User: The target is an RNA-binding S4 domain-containing protein from Sphingorhabdus sp.

Target sequence: MPMTAIRIDKLLFFLRIAKSRSLAHSWTYEGHIRVNGRRIEKGSAAVCIGDIVTLPQGEGVLTFKLLAMPLRRGPAIEAKACYQLID

Starting minibinder: MSLRETFEELLRMVERLERLAPNGSRRIRRFFRRARRLLRRLRRARNRRQQRRVLERIADLFEDRYDDFTSQEAQDMMEEIIDFMLENMQ

Folding the sequences together gives this model.
């Protein structure tokens, strides 16, 4: 099977959650991101469909489940179709 | 990867990106002029610290202008280039 995972820094950029890959990358080294409850230590950490990602957003926490692999940084509606927010 | 190898690989990748944007707008042509200027600085880096500084500037340029590249092929190449730079800035 070709691609079944995506780097967390690329994922957050493609989903328009991070304004840049560099910003998402720095968030991983600052210890802000969890995938399936585990703290991520590298921007290259792999994320698969079905994984749950948690990160700080503003005063709160953003948690989402990846539903589909984003193939590019496209329009916001395309990005939002790839994940489901979890409260 | 050596300083020279890092420069040579990034240069090859940027040249591939330019070939994928054959009908470049004024913005795209300016982008490549800026990228080549930074690549010349990268070639002159004498150590990893200097190399990292220049890679950071190149990454900033690519991120600032990312949305100017709309074809899937160009975006794929942009992502390969950014992946390369991030791995060499650690």
């Amino acid at each position: 099977m070709p691609m079944t995972a995506i780097r967390i820094d690329k994922l957050l950029f493609f989903l328009r959650i991070a304004k840049s890959r560099s910003l998402a990358h720095s968030w991983t080294y600052e210890g802000h991101i969890r995938v399936n409850g585990r703290r991520i230590e590298k921007g290259s950490a792999a994320v698969c469909i079905g994984d749950i990602v948690t990160l700080p957003q503003g005063e709160g926490v953003l948690t989402f489940k990846l539903l589909a692999m984003p193939l590019r940084r496209g329009p916001a509606i395309e990005a939002k179709a790839c994940y489901q927010l979890i409260d | 990867m050596s300083l020279r190898e890092t420069f040579e690989e990034l240069l090859r990748m940027v040249e591939r990106l330019e070939r994928l944007a054959p009908n470049g707008s004024r913005r795209i042509r300016r982008f490549f002029r800026r990228a080549r200027r930074l690549l010349r600085r990268l070639r002159r880096a004498r150590n990893r610290r200097q190399q990292r500084r220049v890679l950071e500037r190149i990454a900033d340029l690519f991120e600032d202008r990312y949305d100017d590249f709309t074809s899937q092929e160009a975006q794929d190449m942009m992502e390969e280039i950014i992946d390369f730079m991030l791995e060499n800035m650690q």

All structures and binding effects here are computed predictions, with no experimental measurements behind them.

What happens with D to Y at position 83 of the binder?

Reply: This mutant ranks worse than the starting design. The binder's D83, on helix 4, forms salt bridges with the target's R7, K10 and R21. The mutant cannot be placed reliably, but removing a negative charge from that basic cluster is the likely cost.

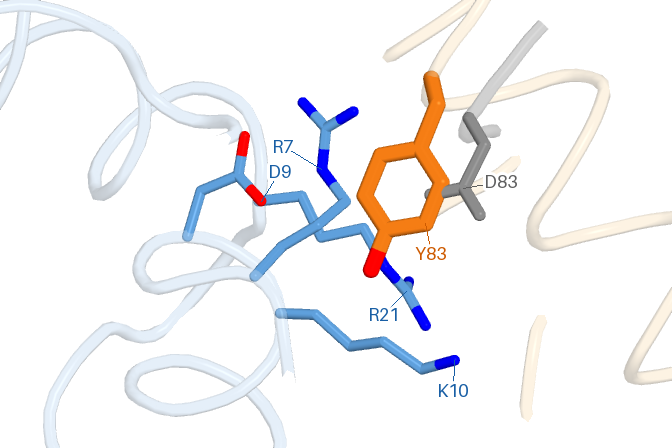
D to Y at position 83, with the old side chain in gray, the new one in orange, and target residues R7, D9, K10 and R21 in blue. Only one of the repeated predictions is pictured each time, with dashes for its possible hydrogen bonds; the text follows the consensus of the predictions, so the two can differ.

User: What about Y to S at position 66?

Reply: The calculation disfavors it. Y66, on binder helix 3, rests against the target's F13. Serine's placement is uncertain, though it is probably too small to replace that aromatic contact.

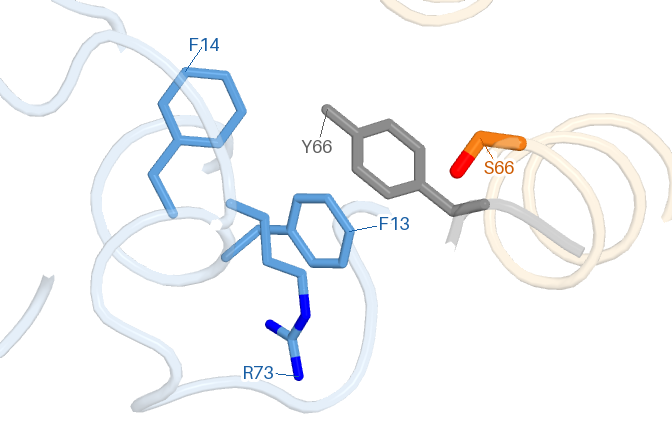
Y to S at position 66, with target F13, F14 and R73.

User: And I to E at position 82?

Reply: It is predicted to diminish binding. I82, on binder helix 4, lies against target R21. No dependable pose emerges for glutamate, but the result suggests that nonpolar contact with the arginine matters more here than an opposite charge.

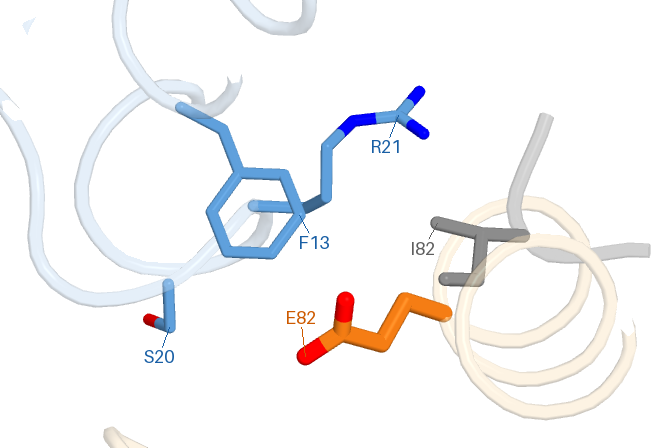
I to E at position 82, with target F13, S20 and R21.

User: How does Q to L at position 90 fare?

Reply: It ranks about the same and is not kept. Q90, at the binder's tail, hydrogen-bonds to target H25 and touches Y29. Leucine's side chain cannot make that bond, so the bond may contribute little, although the mutant's pose is uncertain.

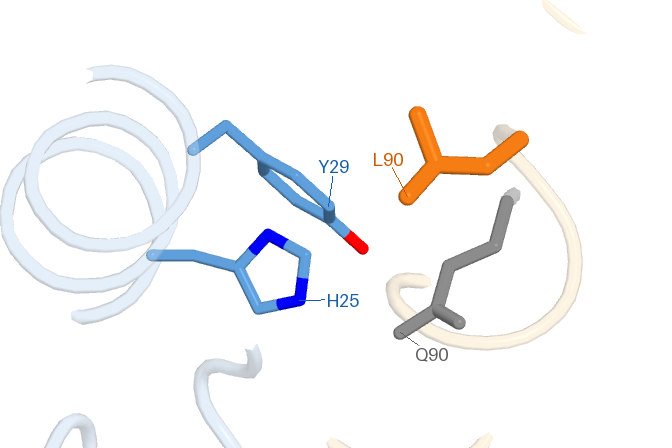
Q to L at position 90, with target H25 and Y29.

User: What does D to F at position 76 do?

Reply: The calculation is largely indifferent, so the binder keeps D76. This helix 4 residue has no stable contact with the target, and the mutant's model is too uncertain to say whether phenylalanine finds one.

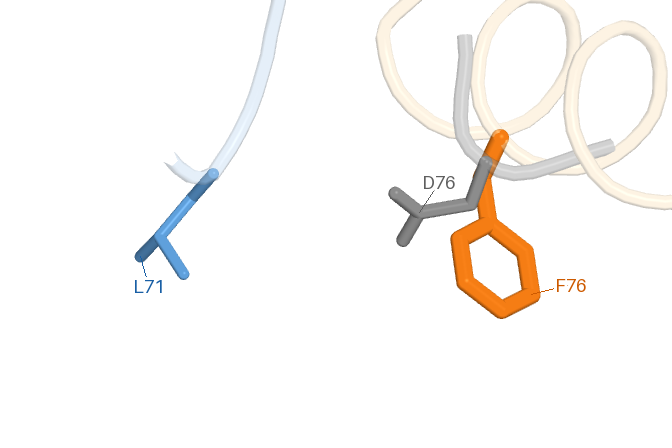
D to F at position 76, with target L71.

User: And E to K at position 79?

Reply: This substitution is disfavored by the calculation. E79, on binder helix 4, sits against target K10 and F14 and forms a salt bridge with R21. Lysine has no reliable placement, but it would plausibly be repelled by those basic neighbors.

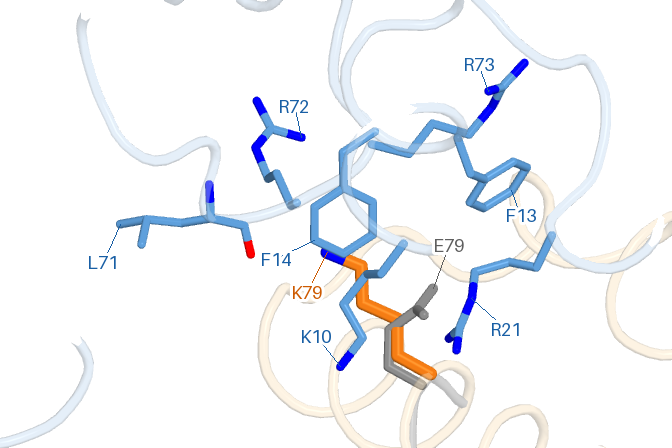
E to K at position 79, overlaid on the earlier design's pose, with target residues including K10, F14 and R21.

User: What about Q to I at position 75?

Reply: Predicted binding is essentially unchanged, and the substitution is dropped. Q75, on binder helix 4, only grazes target R72, and isoleucine makes no lasting contact, so there seems little to lose or gain.

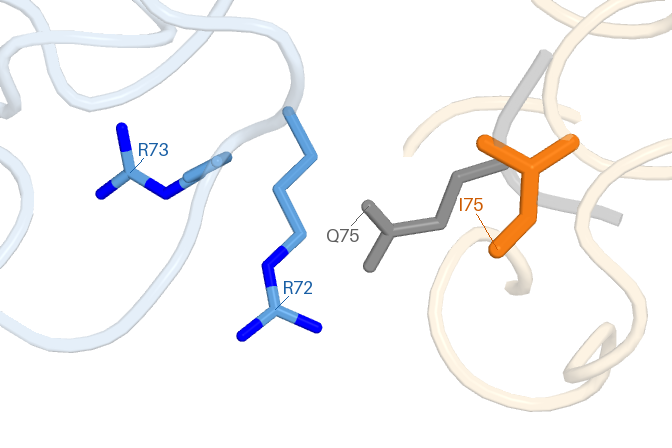
Q to I at position 75, with target R72 and R73.

User: How about E to R at position 79?

Reply: It ranks worse. The binder gives up the acid that pairs with target R21, and arginine's own contacts are unresolved. As with lysine, a positive charge near target K10 and R21 is the probable problem.

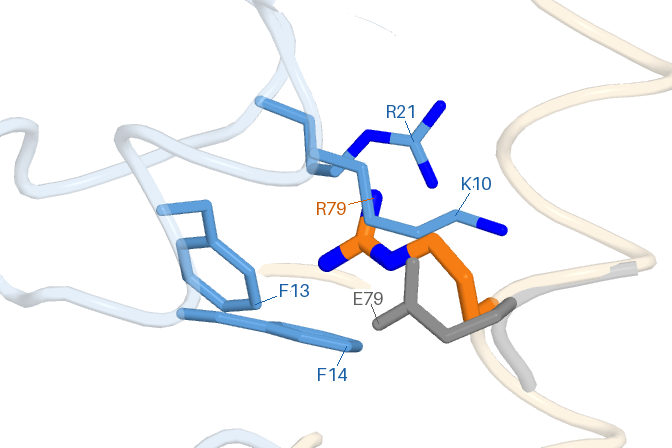
E to R at position 79, overlaid on the earlier design's pose, with target K10, F13, F14 and R21.

User: What comes of D to N at position 76?

Reply: The ranking hardly moves, leaving the starting sequence as the best design so far. The mutant's pose is unclear, but binder D76 has no steady partner on the target, which may be why both asparagine and phenylalanine are tolerated.

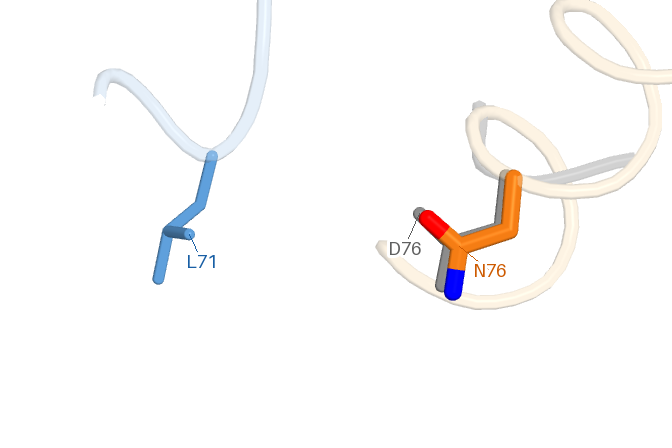
D to N at position 76, with target L71.

User: And E to D at position 87?

Reply: This is predicted to boost binding, and the mutant becomes the best design so far. On binder helix 4, both E87 and D87 form a salt bridge with target R7. Aspartate is one carbon shorter and may give up less flexibility on pairing, but the contacts alone do not explain the gain.

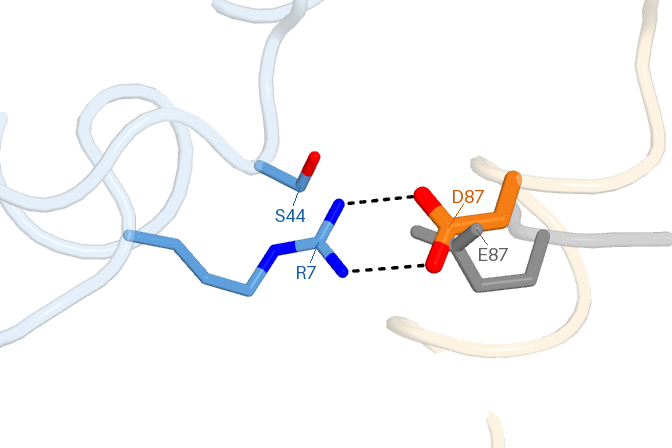
E to D at position 87, with target R7 and S44.

User: On that design, what does I to K at position 82 do?

Reply: It ranks far worse. The binder loses the isoleucine that lies against target R21, and lysine cannot be placed with confidence. Since glutamate is also disfavored, lost nonpolar packing may be the shared cause, with charge repulsion perhaps adding to it here.

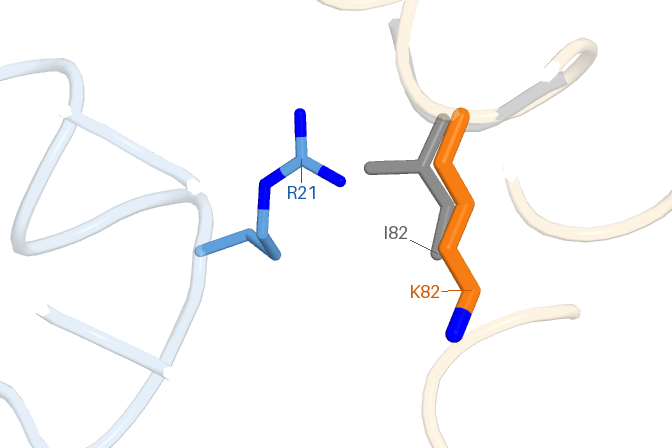
I to K at position 82, with target R21.

User: What about D to A at position 83?

Reply: The calculation strongly disfavors it. Binder D83 bridges to target R7, K10 and R21, despite the like charge of target D9 nearby. Alanine yields no trustworthy pose. With both small and large uncharged replacements ranking worse, the acid itself appears important.

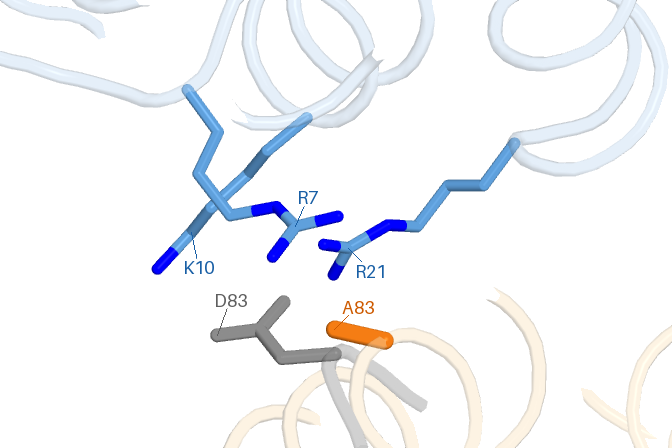
D to A at position 83, with target R7, K10 and R21.

User: How does D to F at position 87 fare?

Reply: Binding is predicted to diminish, so the binder retains D87. Phenylalanine loses the salt bridge to target R7 and finds no stable contact, while binder D83 also loses its hold on R7. Binder E63 gains packing with target S20, and binder Y66 with target F13 and R73, but these apparently do not compensate.

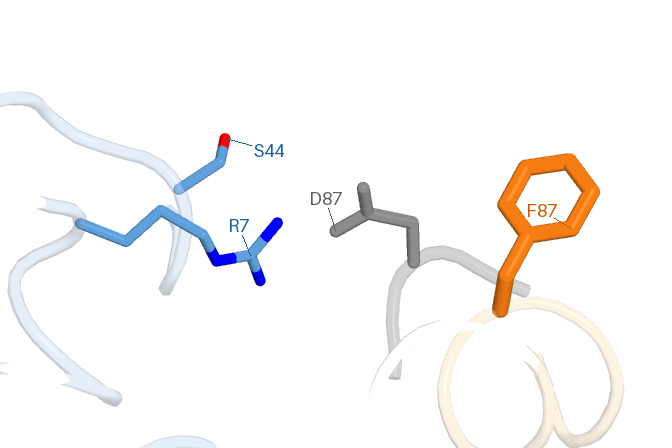
D to F at position 87, with target R7 and S44.

User: And E to D at position 63?

Reply: It is favored by the calculation and joins D87 in the best design so far. E63, on binder helix 3, hydrogen-bonds to the side chain and backbone of target S22. D63 instead nestles against target S20 and R21 and bonds to the R21 backbone. The shorter acid may fit this spot better, even though binder E79 loses its salt bridge to R21.

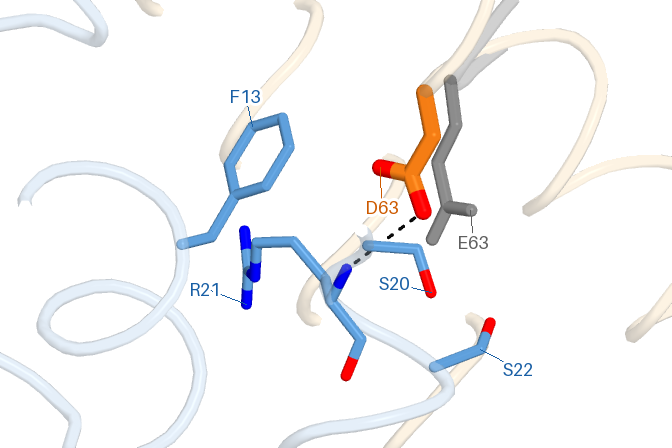
E to D at position 63, with target F13, S20, R21 and S22.

User: What does P to A at position 22 do?

Reply: It ranks level with the best design so far and is not carried forward. Neither residue in this binder loop holds a contact with the target. Binder Y66 picks up contact with target R73, without evident benefit.

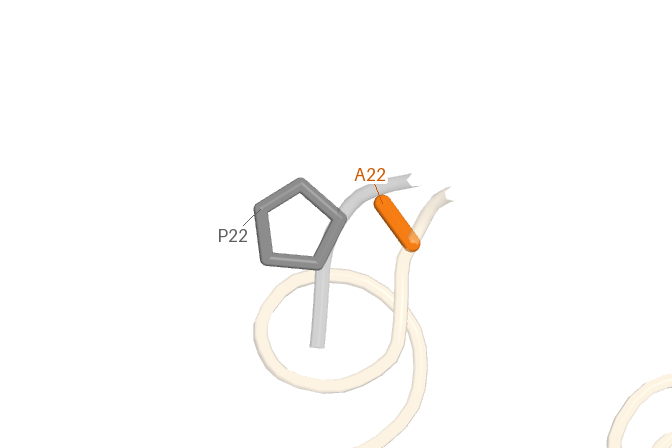
P to A at position 22, with no target residue close enough to draw.

User: What about E to D at position 79?

Reply: This mutant ranks far better and is kept. Binder E79 has a salt bridge with target K10 and touches F14, while D79 retains only the F14 contact. Elsewhere, binder D63 gains a hydrogen bond to target S22, and binder Y66 meets target R73. The shorter acid may let helix 3 settle more snugly while keeping a negative charge near the basic patch, though the contacts do not fully explain so large a gain.

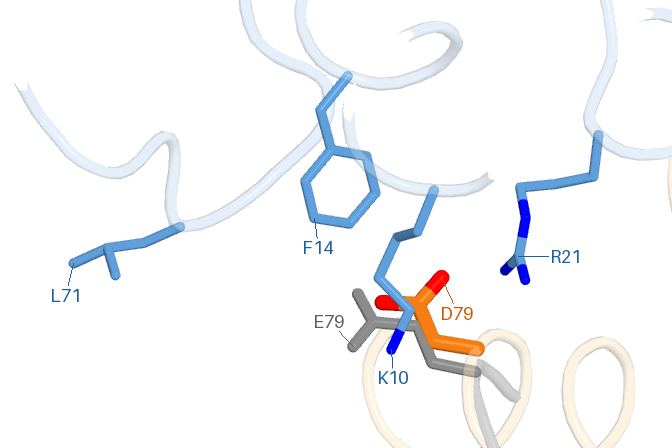
E to D at position 79, with target K10, F14, R21 and L71.

User: Which design is best overall, and what does this target want from a binder?

Reply: The best carries E to D at positions 63, 79 and 87. It ranks far better than the start, and its interface is confidently predicted.

Final sequence: MSLRETFEELLRMVERLERLAPNGSRRIRRFFRRARRLLRRLRRARNRRQQRRVLERIADLFDDRYDDFTSQEAQDMMDEIIDFMLDNMQ

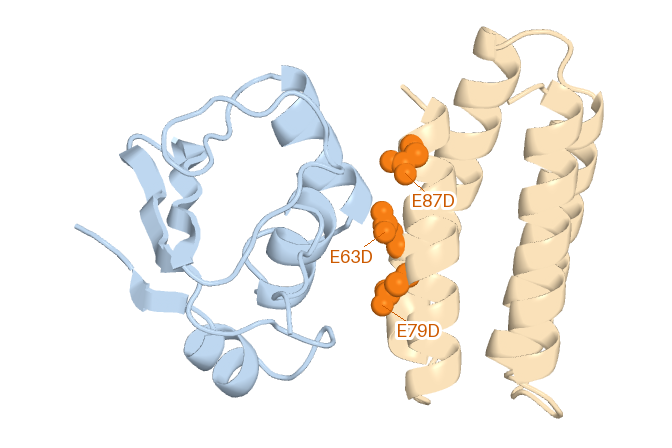
The whole final complex, with the target in pale blue, the binder in pale orange and the side chains that differ from the start as orange spheres.

The predictions favor short acidic side chains facing this basic surface. Binder D83 pairs with target R7, K10 and R21, and binder D87 also engages R7. Binder D63 hydrogen-bonds to the target's backbone at R21 and S22 and to the S22 side chain, while binder D79 lies against target F14. Aspartate outranks glutamate at all three positions where they are compared.

They also favor keeping the binder's aromatic Y66 against target F13 and R73, and its nonpolar I82 against target R21. Binder L86 contacts target R21 and H25, but no mutant tests its importance. The substitutions tried at binder positions 22, 75, 76 and 90 make little predicted difference.

The binder changes to avoid, by these predictions, are a positive charge at 79, either charge at 82, loss of the acid at 83 or 87, and a small polar residue in place of the ring at 66.